# Side-chain swaps in a minibinder against a Caldisericum exile phosphoesterase

A phenylalanine on one of the target's strands marked this site, touched by both a loop and a strand of the starting binder. The target was a phosphoesterase from Caldisericum exile, possibly just one domain of it, and the minibinder had 68 residues.

Target: MKIGVISDIHGDFLSLRTVFTELEKLDISLVLVLGDVLYHGPRNPIPEGYNPMGVAELINNAPFNFIFVKGNCDADVDQLMIKYPMLQEFALVHIEEATLLLTHGDRIEDFENFMEKYKGVKALLTGHTHIPVVEENKFGLHINPGSISLPKGSSKKSFAILDIEKDKFLVEFKEIV

Starting binder: MLIQFRVKFDEDSLEKLKYENSKLYEKILKIFRKFYDSLKESGRFDLKKAVLIFVFKDEESLEKYINQ

Folding the sequences together gives this model.
């Protein structure tokens, strides 16, 4: 099963539209969204393609299923615009005998120590840093898809694809022009 | 069609799942309890802000999971 993983959209309609076009080519039916969806946030520049209403419309009309977790820039009022539950702070997603832990990561200082408390997860998926990461520790994988909108740390706009089967767990990063 | 079961960490959500699909309920109860204990052990997470989601790519995948 192939799964899209995106994060830190910050209202960037143009980048999100590009990503959704790529996900449709890959026959993806499930997208994990790791927070910071509509609002640019007071610490970030306004993205070039900034259109929060357009982002909500893209999500609500997309041919995908979505699982969201709340980021630090997501507000209670945003739930009025997006038809999927988007304000849970933690999601445990069980797919093909793998359990994924989804959280934005803005309140985590030590990811390995955090993962120790959730023994048996295959991976921790986070956003927030806007920097793509794939790292293995004693307790599983830590994956961050980066930001589709506002990359940091000399990274590029990015997202990830998970390919999960009973005996397979693969992570691929994709860049957006 | 993708199939999802969303289970909040409360008695009403478990009871709803038991009513909707009792065989799936019995398969997942151990997984549910394990992650409920993990959330409580962490000490900083509000159970009301957490969810457990089971995803199956189709009815066949769901039936295989229930019957193994």

All structures and binding outcomes here came from computer predictions, not measurements. The binder's second strand paired with the target's backbone from that phenylalanine, Phe90, to His94, while its second helix lay against target Leu92 and Tyr118. Each design was compared with the template, meaning the best binder up to that point.

## A50S

Following A50S, the complex showed essentially unchanged predicted binding. Serine rested on target Phe90 from the binder's second strand, as alanine had, suggesting room for a small hydroxyl. Binder Phe45 picked up target Glu89 and Thr103, while binder Lys49 lost its salt bridge to Glu89. The template kept alanine.

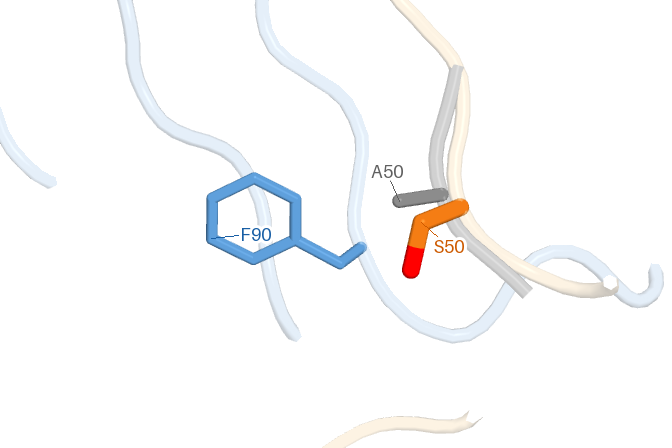
A50S beside target Phe90, with the old side chain in gray, the new one in orange and target residues in blue. In every panel, a dashed line is a polar contact in that particular model; the text goes by what most predictions agree on, which may be fewer bonds.

## V51H

In the V51H variant, predicted recognition of the target was far poorer. Valine, on the pairing strand, had touched target Gln88 and Ala91. Histidine kept Gln88 and the backbone hydrogen bonds but lost Ala91. A polar ring probably fitted less well than a compact, branched side chain that favors strands. Valine stayed.

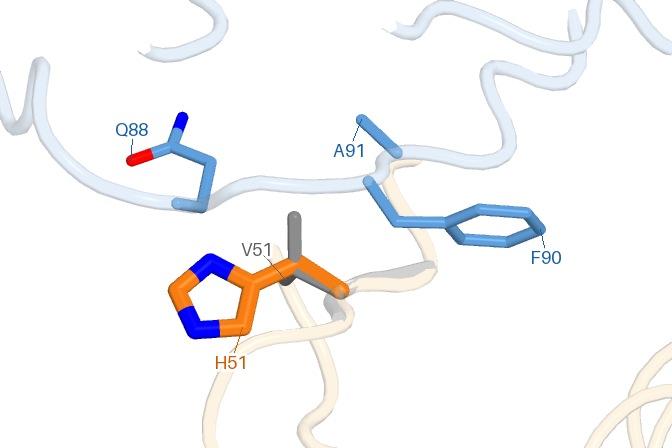
V51H with target Gln88, Phe90 and Ala91.

## L39W

With L39W present, the binder's predicted hold on the target loosened. Leucine, in the second helix, had leaned on target Tyr118. Tryptophan also reached target Leu92 and hydrogen-bonded to the Lys119 backbone. However, binder Lys34 and Ser38 lost their hydrogen bonds to the target's backbone, and Ser38 came off Tyr118. The large ring may have displaced its neighbors, and it was dropped.

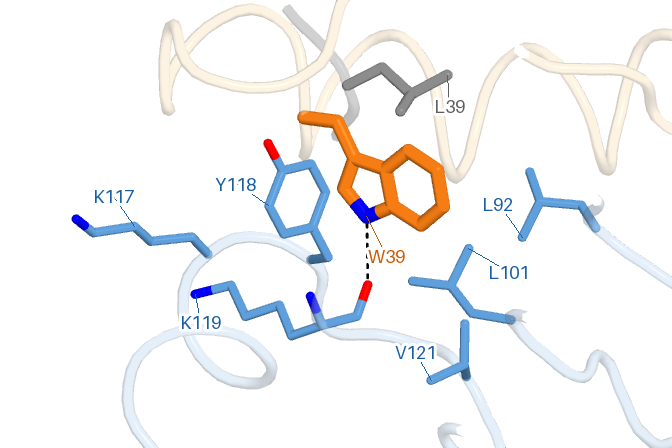
L39W with target Leu92, Lys117, Tyr118 and Lys119, the old binder laid onto the new pose.

## Q4I

Next came Q4I, and predicted affinity improved. Glutamine, in the binder's first strand, had only grazed target Leu30, Asn65 and Ile67, whereas isoleucine settled against Asn65. Binder Arg6 gained a hydrogen bond to the target's Phe66 backbone, and binder Ile53 reached target Val93. Isoleucine's preference for strands may have steadied this edge of the interface. This design became the template.

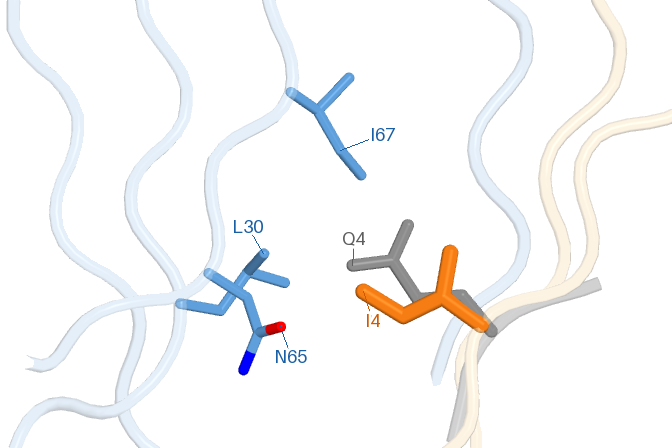
Q4I with target Leu30, Asn65 and Ile67.

## S38I, L39H, K49Y and F54Q

Following S38I, L39H, K49Y and F54Q, the complex showed severely impaired predicted binding. In the helix, Ile38 gave up serine's hydrogen bond to the target's Lys117 backbone, and His39 kept target Phe90 but lost Tyr118. In the binder's loop, Tyr49 could not replace lysine's salt bridge to target Glu89. On the strand, Gln54 still touched target His94 and added a hydrogen bond to its backbone.

Putting polar groups in place of leucine and phenylalanine may have weakened the packing, but no swap could be blamed individually. None was carried forward from this design.

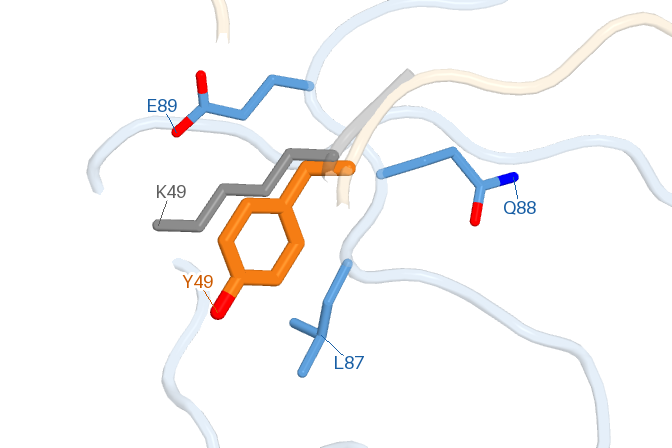
K49Y with target Leu87, Gln88 and Glu89.

## F35Y, S38I, L39I and F54Y

In the variant with F35Y, S38I, L39I and F54Y, predicted recognition was better. Binder Tyr35 kept target Leu92 and traded Thr99 and Val121 for Tyr118. Binder Ile38 lay against target Lys117 and Tyr118, Ile39 retained Phe90 and Tyr118, and Tyr54 stayed on His94. Binder Phe45 also gained target Glu89 and Thr103.

The helix thus gathered nonpolar surface around target Tyr118, which plausibly outweighed the hydrogen bonds lost by binder positions 34 and 38. S38I had also appeared in the previous design, so it did not settle the outcome alone. The whole set entered the template.

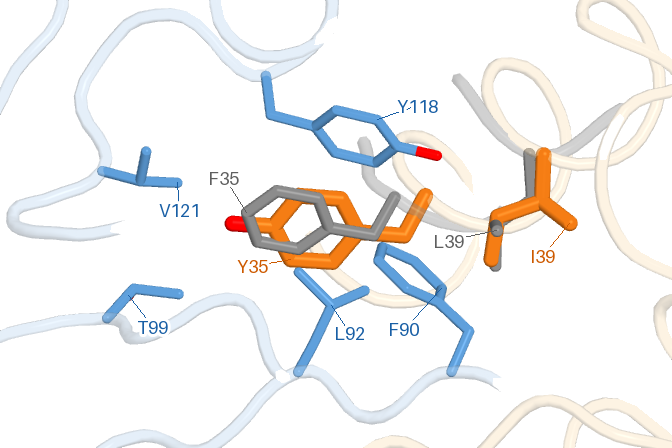
F35Y and L39I with target Phe90, Leu92, Thr99, Tyr118 and Val121.

## I4H, R44P, I53M and F56E

With I4H, R44P, I53M and F56E present, the predicted hold loosened drastically. No reliable placement of the binder emerged, so there were no new contacts to read. In the template, Ile4 had touched target Asn65, Arg44 had met Arg107 and Phe114, Ile53 had covered Ile67 and Val93, and Phe56 had brushed Met1. Proline could have distorted the loop, or the other swaps could have unsettled the strands. The set was discarded.

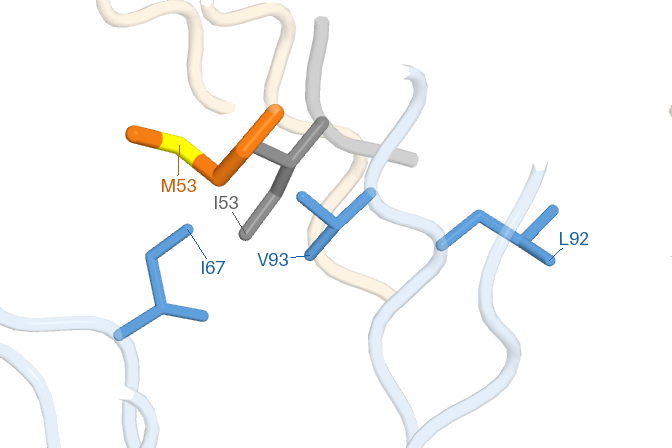
I53M with target Ile67, Leu92 and Val93.

## L52H

For L52H, predicted affinity fell sharply. Leucine had sat on target Leu92 in the middle of the pairing strand. The binder now adopted a different pose, with histidine touching target His94 and pairing with its backbone. That suggested the leucine-to-leucine contact helped keep the strands aligned. Leucine was retained.

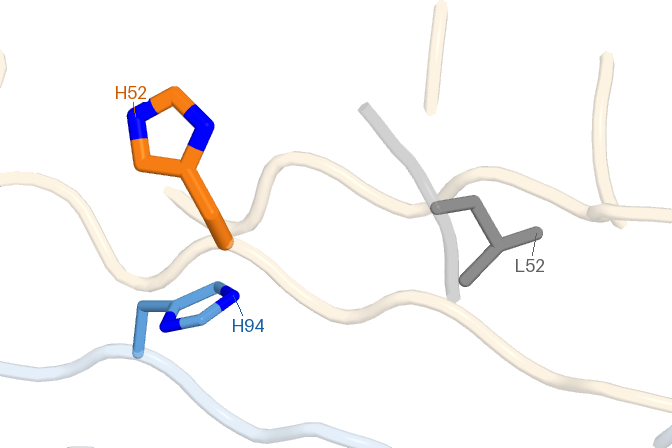
L52H with target His94, the old binder laid onto the new pose.

## A50R

Following A50R, the complex showed impaired predicted binding. Arginine touched target Phe90 as alanine had, but binder Ile39 and Phe45 both lost that ring, and binder Arg44 lost target Phe114. Since serine had been tolerated, the long, charged side chain probably crowded its neighbors. Alanine remained.

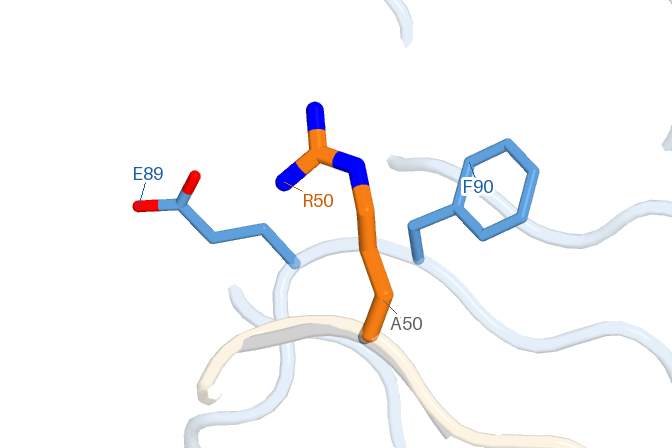
A50R with target Glu89 and Phe90.

## I38V, I39Y, R44Y and A50F

In the variant with I38V, I39Y, R44Y and A50F, predicted recognition was much poorer. Binder Val38 had no lasting contact, while Tyr39 left target Phe90 and lay on Lys117 and Tyr118. Binder Tyr44 only skimmed that pair, giving up Arg107 and Phe114. Binder Phe50 added target Leu92 to Phe90, but Phe45 lost Thr103 and Phe114. The added rings may have overfilled this region, though their effects were not separated. The template was unchanged.

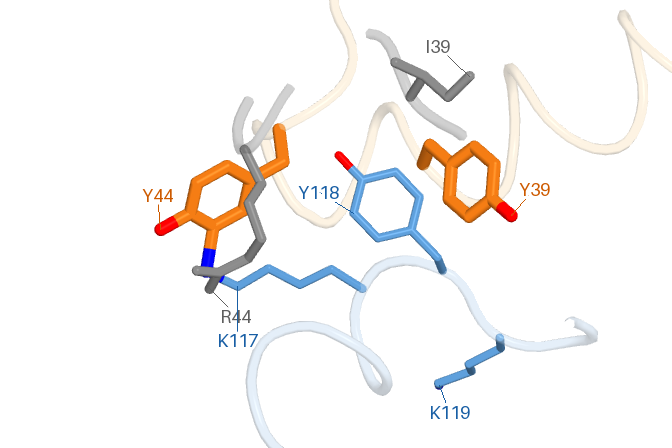
R44Y and I39Y with target Lys117, Tyr118 and Lys119, the old binder laid onto the new pose.

## R44Q

With R44Q present, the predicted hold stayed about the same. Like arginine, glutamine reached from the binder's loop to hydrogen-bond with the target's Arg107 backbone and touch Phe114, so positive charge seemed unnecessary. Binder Phe45 lost target Thr103 without obvious cost. The template kept arginine.

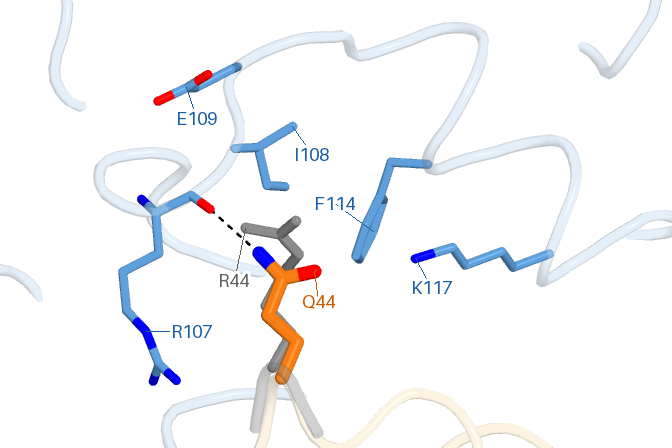
R44Q with target Arg107, Phe114 and Lys117.

## F45L, I53W, V55W and K57S

For F45L, I53W, V55W and K57S together, predicted affinity dropped steeply, and the binder found no dependable pose. Previously, binder Phe45 had spanned target Glu89, Phe90, Thr103 and Phe114. Binder Ile53 had covered Ile67 and Val93, Val55 had met Leu30 and Ile95, and Lys57 had touched Met1. Tryptophans may have been too bulky for the pairing strand, although shrinking Phe45 could also have mattered. None was kept.

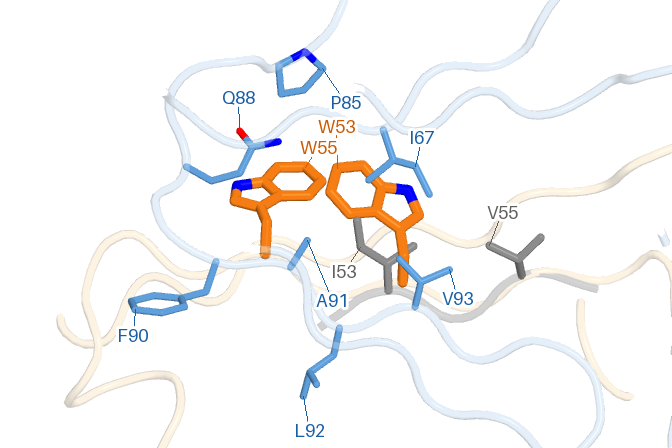
I53W and V55W with target Ile67, Ala91, Leu92 and Val93.

## D10N

Following D10N, the complex showed little change in predicted binding. Neither aspartate nor asparagine made a persistent target contact from this binder loop, which probably explained why removing the charge mattered so little. Aspartate stayed.

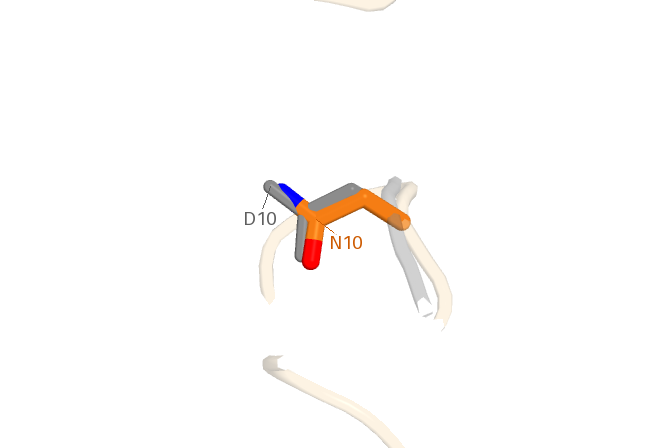
D10N, with no target residue close enough to be drawn.

## I4W, I38M, I39V and K49R

In the variant with I4W, I38M, I39V and K49R, predicted recognition was poorer. Binder Trp4 added target Ile67 to Asn65, but nearby Leu2 lost target Ser29 and Leu30, and Arg6 lost its bond to the Phe66 backbone. Binder Met38 lost target Lys117, Val39 lost Tyr118, and Arg49 formed no salt bridge with Glu89. A new hydrogen bond from binder Ser42 to target Tyr118 apparently did not offset these scattered losses. The set was dropped.

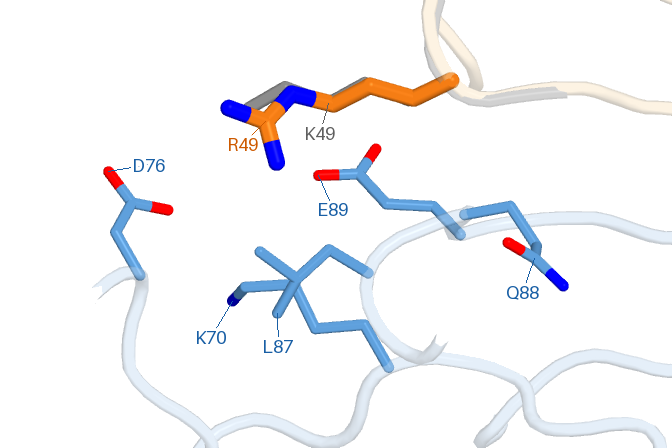
K49R with target Leu87, Gln88 and Glu89.

## R44E

With R44E present, the predicted hold remained roughly level. Glutamate kept the contact with target Phe114, hydrogen-bonded to Arg107 through its own backbone, and formed a salt bridge with Lys117. Even that bridge brought no clear gain, perhaps because water competed for the charges. Arginine stayed in the template.

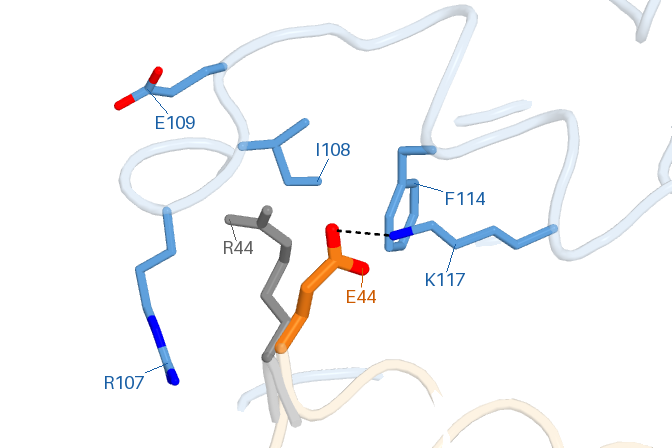
R44E with target Arg107, Phe114 and Lys117.

## What this target wants from a binder

The best design carried Q4I, F35Y, S38I, L39I and F54Y. Its predicted binding was far better than the starting binder's, and its interface was modelled with confidence.

Final binder: MLIIFRVKFDEDSLEKLKYENSKLYEKILKIFRKYYDIIKESGRFDLKKAVLIYVFKDEESLEKYINQ

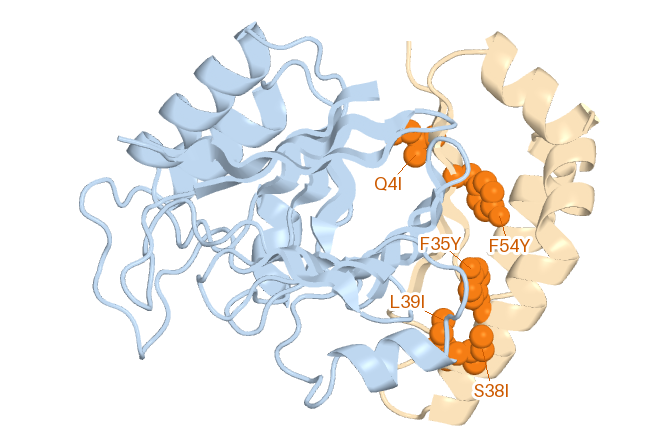
The whole final complex, with the target in pale blue, the binder in pale orange and side chains that differ from the start as orange spheres.

The predictions favored a binder strand paired with the target's backbone from Glu89 to His94. That strand did best with a small residue at 50, nonpolar Val51 and Leu52, and, on weaker evidence, branched Ile53 and Val55 with an aromatic ring at 54. Isoleucine at 4 suited the edge near target Asn65.

They also favored Tyr35, Ile38 and Ile39, tested as a group, around target Tyr118, with binder Phe45 spanning target Phe90 and Phe114. Binder position 44 accepted arginine, glutamine or glutamate, and the salt bridge from Lys49 was lost in one design at no clear cost.

The swaps to avoid, by these predictions, were histidine at 51 or 52, tryptophan at 39 and arginine at 50. Larger side chains often added contacts of their own while their neighbors lost theirs.